# Side-chain substitutions in a nanobody against a LysR regulator

The target was a LysR family transcriptional regulator from Burkholderiales.

Target sequence: MELRHLRYFVAVAEELNFRRAAERVHIDQTPLSRTIRDLEEQWGVTLFVRAPRRLELTPAGIKLLVHARSLLIRLERTRCQVPPVCKHAS

Starting nanobody, numbered sequentially rather than by an antibody scheme: DVQLVESGGGSVQAGGSLRLSCAASGKTLGYLIMGWFRQAPGKEREGVAAGFRDADFTYYADSVKGRFTVSLDNAENTVYLQMNSLKPEDTALYYCAANFVKEGPSGGYYLEAYWGQGTQVTVSS

Computed backbone of the complex, before any changes:
């Protein structure tokens, strides 16, 4: 699993929308969706609940989000100017 | 729903200390991340420090490392910021912010961001 794939997961989990997440990480929606599926298959977990109006996280998805955010901050010391809430300012 | 209430701001001389606190009230499934941001006049808001629930990890901006300490009280959904060796450049409006877990209409979960009103910290020479 690459660090890039963890960034993709975080984007989807924070946007709760594949299109907006794809825009945020600058890739097409199809490869983004495939990356998430591959993570779920590789790890043997379901991270998202299929919902009629918008994406939601499973308990495993929430747990992964906390660890992924923590790891990315440690390794990248980066670009996220709002560390507790790493999202685009609107 | 959830409300964040900051306290502890004020004025001090350079080299002094202040302790900020921020308590969450309202019905919640719990926080994942709580932390502090600040905004000085004419500057962008920046992250200062954050704690992660159930993780042995805290975040600090480079400008405050060694001087500021963030701590969490999980039972009270409260985050603290101990600010020591304060400098005039620490003068800012300090905001509490948190990600809380919310239950979605389909029984899944999502994070929602909450912000406090801010508390002023002023450090004079």
């Amino acid at each position: 699993m690459e660090l890039r794939h963890l960034r993709y997961f975080v984007a989807v989990a924070e946007e709760l929308n594949f299109r907006r997440a794809a825009e945020r990480v600058h890739i097409d929606q199809t490869p983004l969706s495939r990356t998430i599926r591959d993570l779920e298959e590789q790890w043997g977990v379901t991270l998202f609940v299929r919902a009629p109006r918008r994406l939601e996280l499973t308990p495993a998805g929430i747990k992964l989000l906390v660890h992924a955010r923590s790891l990315l901050i440690r390794l990248e010391r980066t670009r996220c100017q709002v560390p507790p809430v790493c999202k685009h300012a609107s | 729903d959830v409300q964040l209430v900051e306290s502890g701001g004020g004025s001090v001389q350079a080299g002094g200390s202040l302790r900020l606190s921020c308590a969450a009230s309202g019905k919640t499934l719990g926080y994942l991340i709580m932390g502090w941001f600040r905004q000085a006049p004419g500057k962008e808001r920046e992250g200062v420090a954050a704690g992660f629930r159930d993780a042995d990890f805290t975040y600090y901006a480079d400008s405050v490392k060694g001087r500021f300490t963030v701590s969490l009280d999980n039972a009270e959904n409260t985050v603290y910021l101990q600010m020591n060796s304060l400098k005039p450049e620490d003068t800012a409006l300090y905001y509490c912010a948190a990600n809380f877990v919310k239950e979605g209409p389909s029984g899944g979960y999502y994070l929602e961001a909450y912000w406090g009103q801010g508390t002023q910290v002023t450090v004079s020479s």

Every structure and outcome here came from computational prediction, and none was measured in an experiment.

## CDR1 and CDR2 at the target helix

Round 1 combined I33M in CDR1 with F57E in CDR2, and predicted binding was greatly reduced. In the starting design, I33 had rested on target P84, and F57 on target I73 and R74. The variant could not be placed reliably on the target. Glutamate might seem a natural partner for arginine, but it lacks the broad nonpolar face of a ring. Either substitution could have caused the loss.

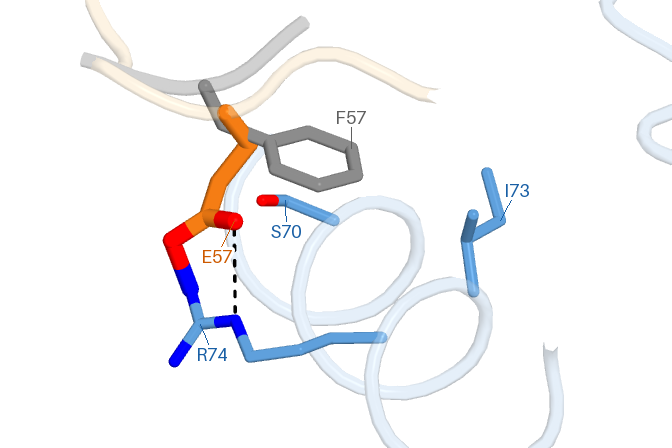
F57E beside target S70, I73 and R74, with the old side chain gray, the new one orange and target residues blue. Throughout, dashed lines are the polar contacts of just the one model drawn; a bond that most other predictions lack is treated as absent in the text.

Y59V, the CDR2 substitution in round 2, was predicted to be very harmful. Y59 had only grazed target I73, yet with valine no dependable binding mode emerged. So light a contact did not explain so large an effect.

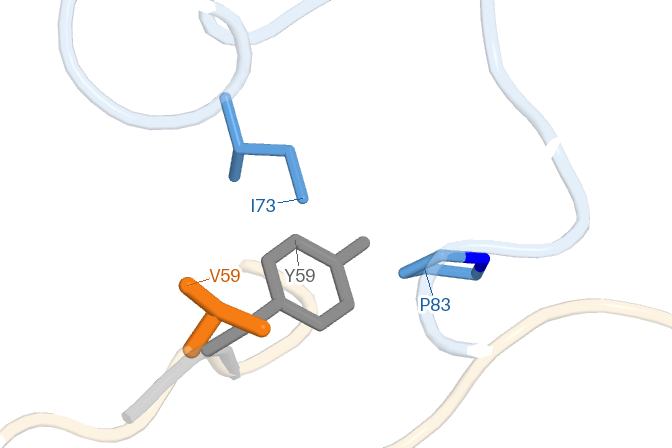
Y59V overlaid on the earlier pose, with target I73 and P83.

In round 3, F57Q reduced predicted binding. Glutamine formed a hydrogen bond to target S70 but gave up the packing on I73 and R74, and binder D56 lost its backbone hydrogen bond to target R74. The new polar contact apparently could not replace a ring lying against the helix.

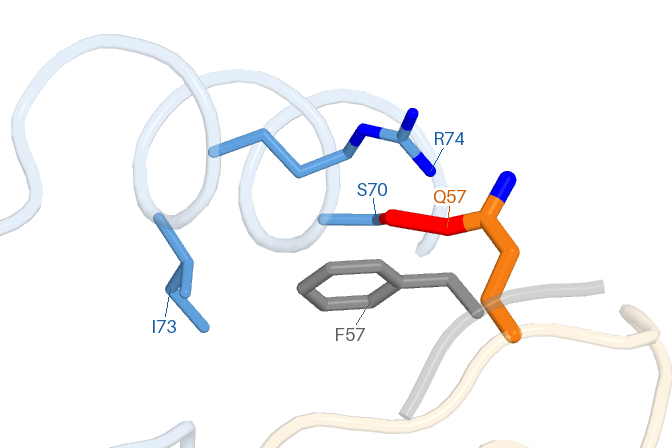
F57Q with target S70, I73 and R74.

## CDR3 at the target loop

Round 4 introduced G107K and Y109K, a pair predicted to be very harmful. Y109 had made a backbone-to-backbone hydrogen bond with target L57 while leaning on P59 and I62, and G107 had brushed target E56. The variant had no trustworthy modelled position. Lysine may have been a poor replacement for the ring, or the loop may have needed glycine's flexibility.

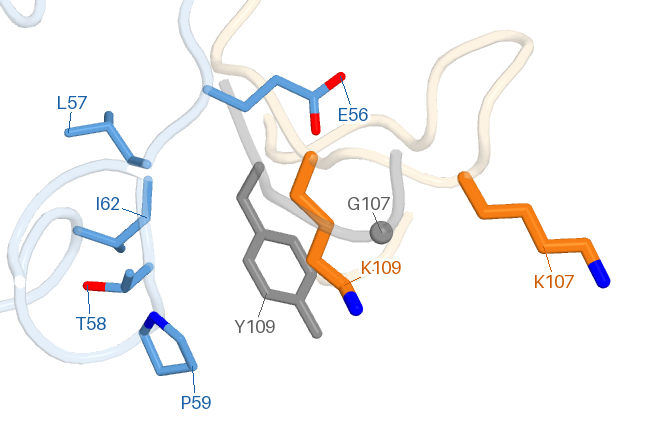
Y109K and G107K overlaid on the earlier pose, with target E56, L57, P59 and I62.

With P105R and G108T in round 5, predicted binding was sharply reduced. P105 had lain at the edge of target E56, to which G108 made a backbone hydrogen bond. No reliable complex was obtained afterwards. Proline restricts a backbone and glycine permits unusual turns, so either substitution could have reshaped the loop.

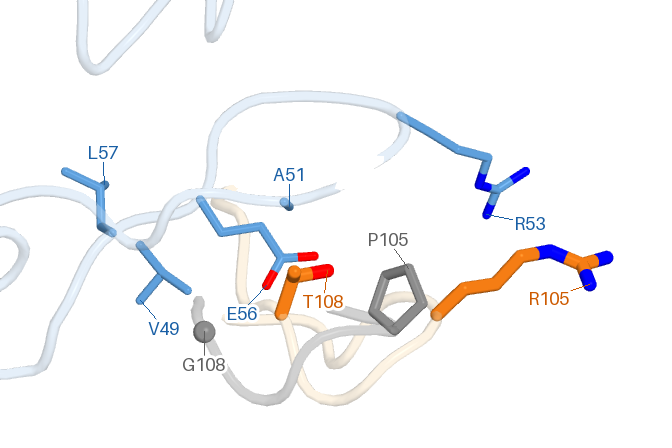
G108T and P105R overlaid on the earlier pose, with target V49, A51, E56 and L57.

## Around the target's C-terminal loop

Round 6 tested Y59F, which greatly reduced predicted binding. The tyrosine's light touch on target I73 gave way to an uncertain placement of the whole nanobody. Phenylalanine keeps the ring and removes only the hydroxyl. Since valine also lacked that group, both results suggested a role for the hydroxyl that the starting contacts did not reveal.

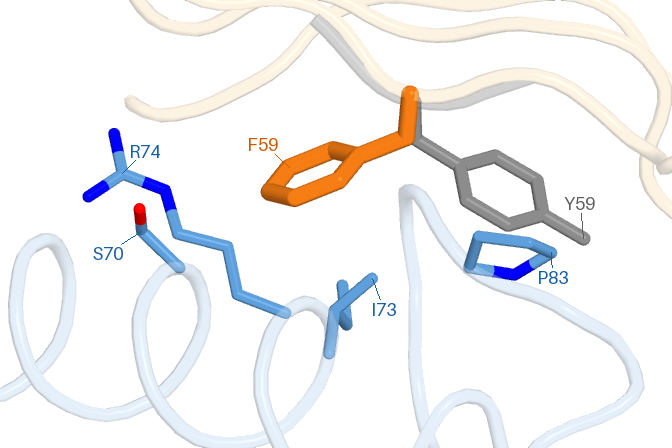
Y59F overlaid on the earlier pose, with target S70, I73, R74 and P83.

The CDR3 substitution A113D, in round 7, was predicted to be helpful. Alanine had packed on target V85, whereas aspartate only skimmed P84 and C86. Elsewhere, binder I33 gained contact with target P83, and binder F52 with target V66. Binder K65 no longer sat near the like charge of target R77, although binder Y110 left target L16. The benefit probably came from this wider adjustment more than from the aspartate's own contacts. The variant became the current lead, and D113 was carried forward.

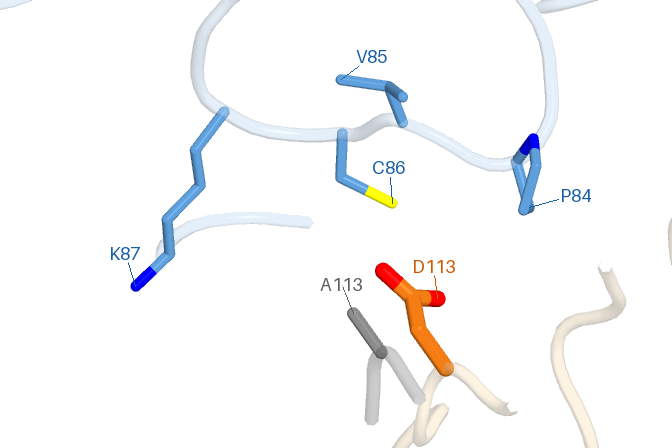
A113D with target P84, V85, C86 and K87.

Round 8 added A50D in CDR2 to the current lead, and predicted binding was reduced. Alanine had lightly touched target P83, but aspartate found no stable partner. The nanobody shifted, separating its L32, I33 and F37 from target I62, R69 and V85, respectively. A carboxylate is costly to remove from water, and it probably fitted poorly beside nonpolar proline.

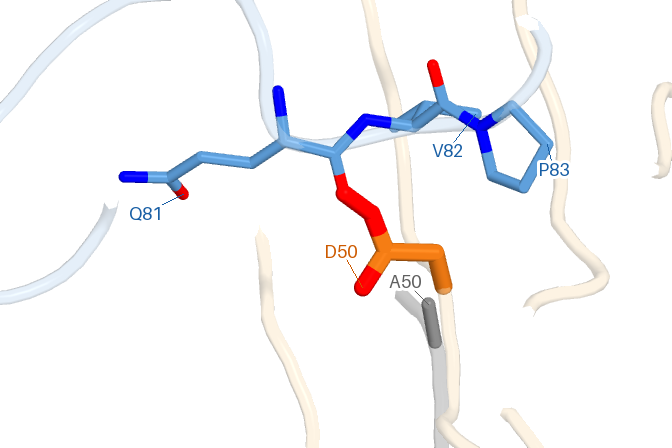
A50D with target Q81, V82 and P83.

## The helix face and its neighboring loops

In round 9, the CDR2 substitution F52V was predicted to be harmful. In the current lead, F52 spanned target V66, R69, S70 and I73 on the helix and reached P83 in the loop. Valine kept only faint contact with V66 and S70, and the binding orientation moved. Hydrophobicity alone seemed insufficient without the ring's reach.

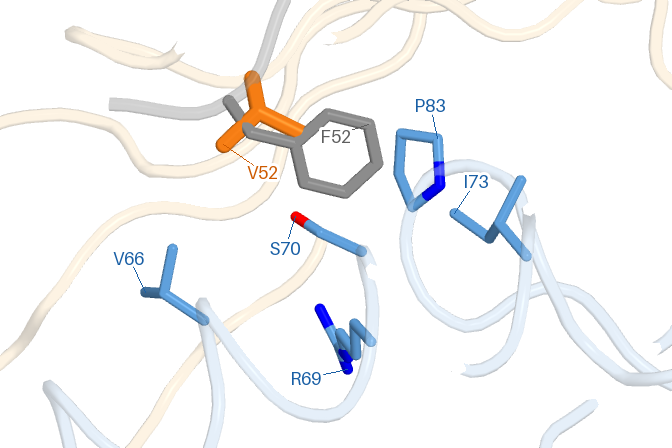
F52V with target V66, R69, S70, I73 and P83.

F57Y, in round 10, left predicted binding essentially unchanged. Tyrosine covered target S70, I73 and R74 just as phenylalanine had. Set beside F57Q, this suggested that the ring mattered and an added hydroxyl was harmless. The current lead kept F57.

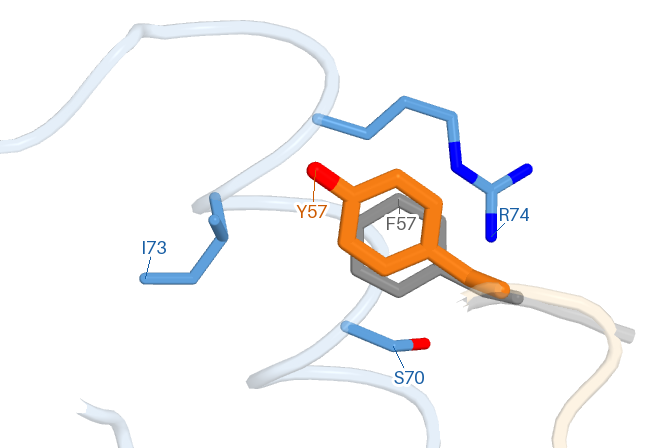
F57Y with target S70, I73 and R74.

Round 11 tried I33L, and predicted binding was greatly reduced. Isoleucine had nestled against target R69 and P83, while leucine held no lasting contact. Binder F52 also lost its hold on target R69. The two side chains are equal in size but branch at different carbons, so shape was probably decisive.

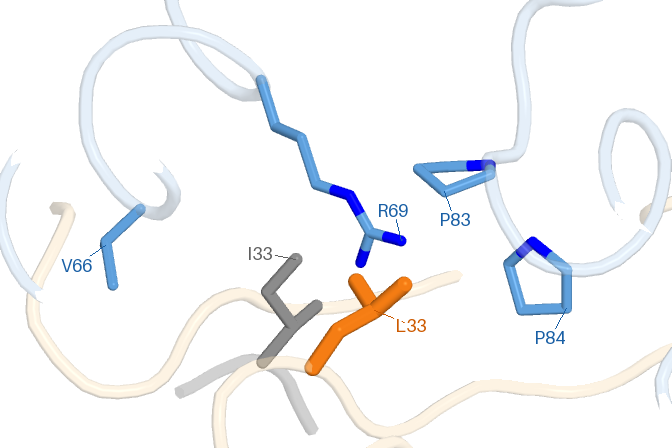
I33L with target V66, R69, P83 and P84.

Round 12 paired R53Y in CDR2 with S106T in CDR3, a combination predicted to be harmful. Binder position 53 only brushed target V66 before and after. S106 had made a backbone hydrogen bond to target E56, and threonine also bonded to E56 while packing against it, A51 and R54. However, binder I33 lost target R69, binder F52 lost target V66, and binder L32 traded target I62 for L65. Those losses may have outweighed the local gain, though neither substitution was tested alone.

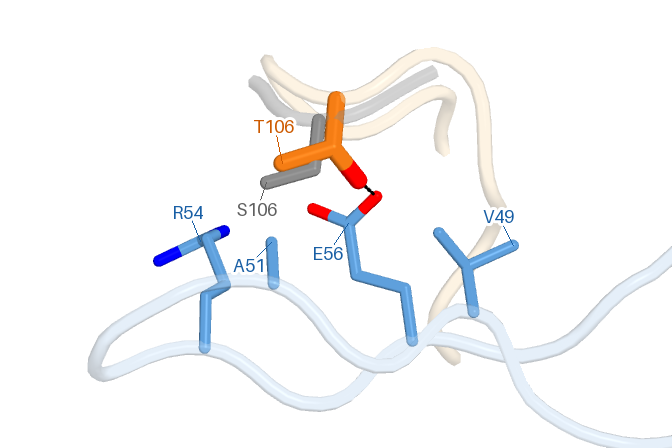
S106T with target V49, A51, R54 and E56.

I33L and G108R together, in round 13, severely reduced predicted binding. The current lead had I33 against target R69 and P83, and the G108 backbone bonded to target E56. The variant yielded no credible arrangement. Because I33L was already predicted to be very harmful alone, the arginine's share remained unknown.

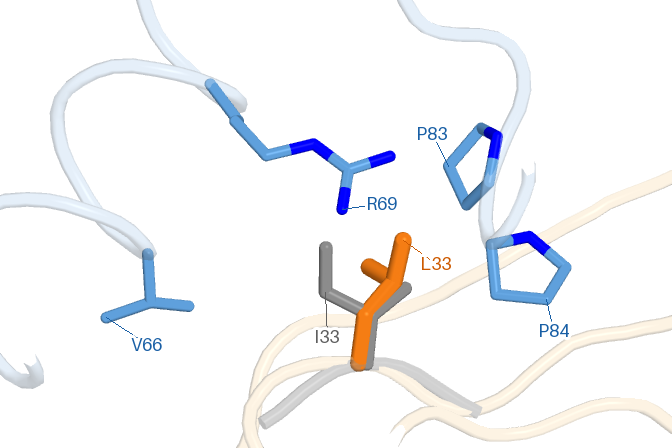
I33L overlaid on the earlier pose, with target V66, R69, P83 and P84.

Round 14 brought F57L and S106R, which were predicted to be highly harmful. F57 had covered target S70, I73 and R74, and the S106 backbone had bonded to target E56. With both replaced, the nanobody's position was unresolved. Losing the flat ring or crowding the loop with arginine were both plausible causes.

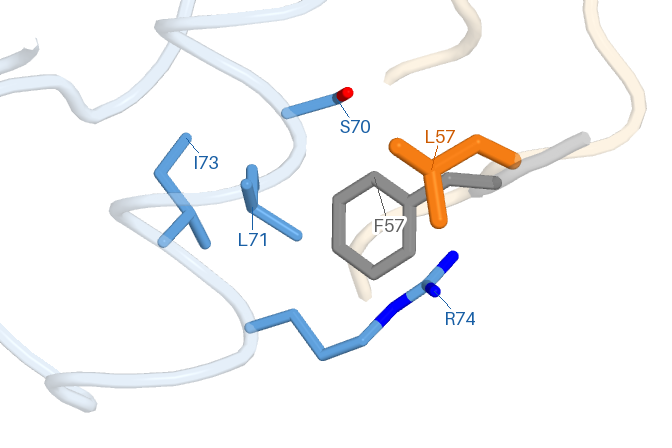
F57L overlaid on the earlier pose, with target S70, L71, I73 and R74.

In round 15, I33V greatly reduced predicted binding. Like leucine, valine failed to maintain the contacts with target R69 and P83, and binder F52 again parted from R69. Valine keeps isoleucine's branch point but is a carbon shorter, so this site appeared to need both the branching and the length.

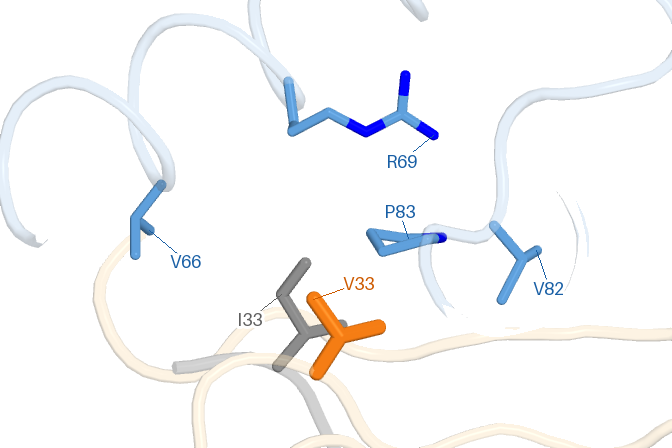
I33V with target V66, R69, V82 and P83.

## The flanks of the CDR2 and CDR3 contacts

Round 16 combined A55V in CDR2 with L111A in CDR3, and predicted binding was improved. A55 had scarcely reached target H67 and S70, whereas the larger valine packed against H67. L111 had pressed on target I62 and L65, while alanine merely grazed L65. Binder Y110 regained target L16, and binder D113 settled on target P84. Valine may have filled a gap, or the smaller alanine may have let CDR3 sit better, but their effects could not be separated. Both joined D113 in the current lead.

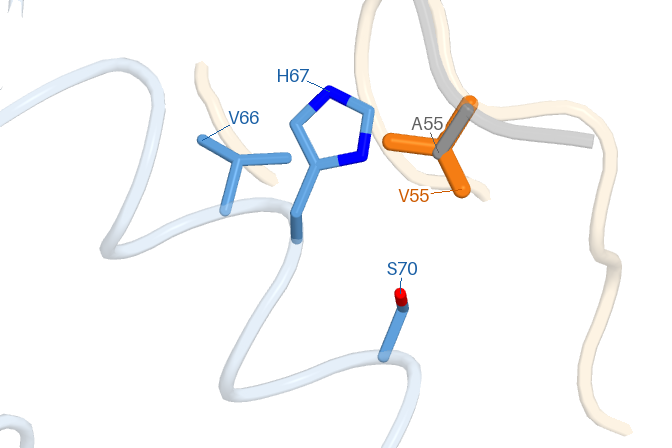
A55V with target V66, H67 and S70.

The CDR3 substitutions A97L and P105V, in round 17, were predicted to be very harmful. Leucine packed on target P84 as alanine had. V105 gained packing on target P52 and a backbone hydrogen bond to target E56, which proline had only brushed. These contacts did not explain the loss, a reminder that added contacts need not improve a prediction.

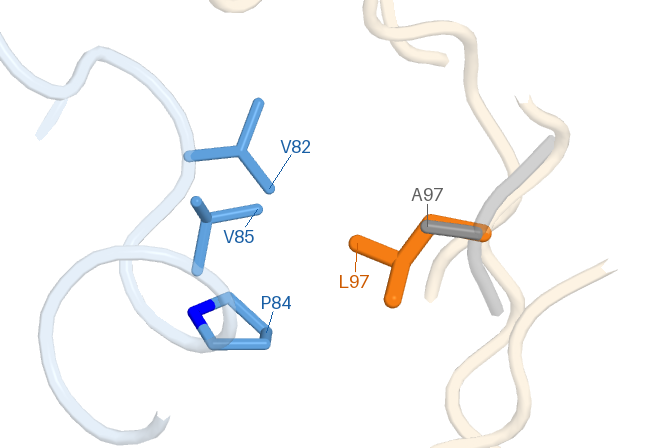
A97L with target V82, P84 and V85.

## The aromatic patch of CDR2

With F52K and F57V in round 18, predicted binding was greatly reduced. The rings had together covered the target helix from V66 to R74. Lysine only skimmed target S70 and I73, and valine hardly reached I73. Binder I33, V55 and Y59 also lost their packing on target R69, H67 and I73, respectively. Removing both rings seemed to loosen the surrounding interface.

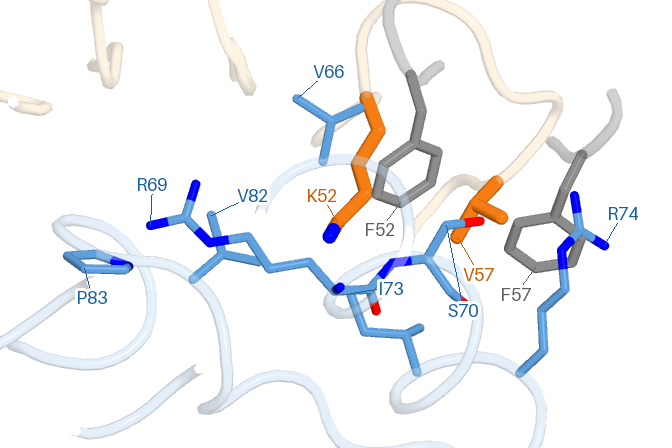
F52K and F57V with target V66, R69, S70, I73, R74 and P83.

Round 19 joined I33L to F52W, and the pair was predicted to be strongly harmful. L33 lay on target P84 instead of R69 and P83. Tryptophan retained target V66, S70 and I73, but it too lost R69 and P83. Given the earlier result for I33L alone, this round could not show whether tryptophan itself was tolerated.

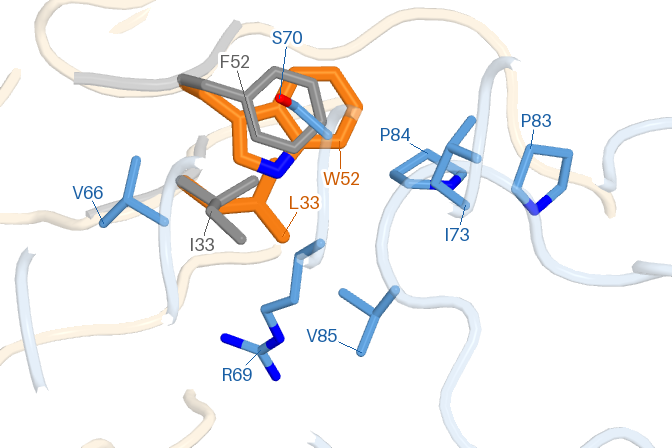
F52W and I33L with target V66, R69, S70, I73, P83 and P84.

## The interface as a whole

The best design overall was the lead from round 16, carrying A55V, L111A and A113D. Its predicted binding was greatly improved over the start, and its interface was modelled with confidence.

Final sequence: DVQLVESGGGSVQAGGSLRLSCAASGKTLGYLIMGWFRQAPGKEREGVAAGFRDVDFTYYADSVKGRFTVSLDNAENTVYLQMNSLKPEDTALYYCAANFVKEGPSGGYYAEDYWGQGTQVTVSS

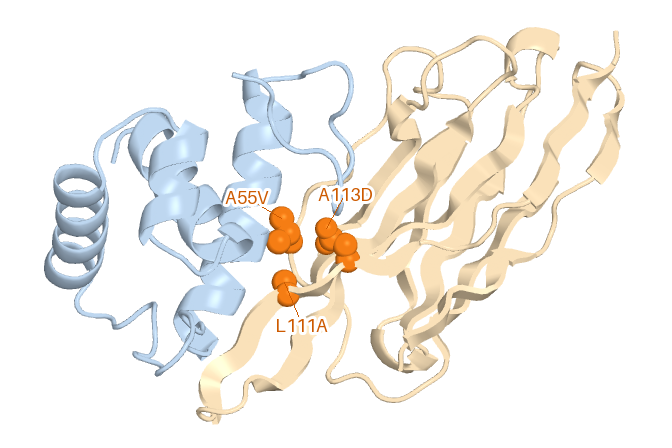
The final complex, with the target pale blue, the binder pale orange and the side chains changed by A55V, L111A and A113D as orange spheres.

Against this target, the predictions favored closely fitted nonpolar side chains over the helix from V66 to R74 and the nearby P83. On the binder, that meant isoleucine at 33, phenylalanine at 52, and phenylalanine or tyrosine at 57. They also favored tyrosine at 59, which in the final model packed on target I73, Q81 and V82 and hydrogen-bonded to Q81, a possible reason for keeping its hydroxyl.

In CDR3, the favored design kept the backbone hydrogen bonds from S106 and G108 to target E56 and from Y109 to target L57, with Y109 also resting on target P59 and I62. The predicted gains came from aspartate at binder position 113 and from valine at 55 together with alanine at 111.

The predictions disfavored even conservative swaps to leucine or valine at 33, loss of the rings at 52 or 57, and aspartate at 50. Every variant altered within binder positions 105 to 109 also had reduced predicted binding, although each carried two substitutions, so that caution applied to the segment more than to any single residue.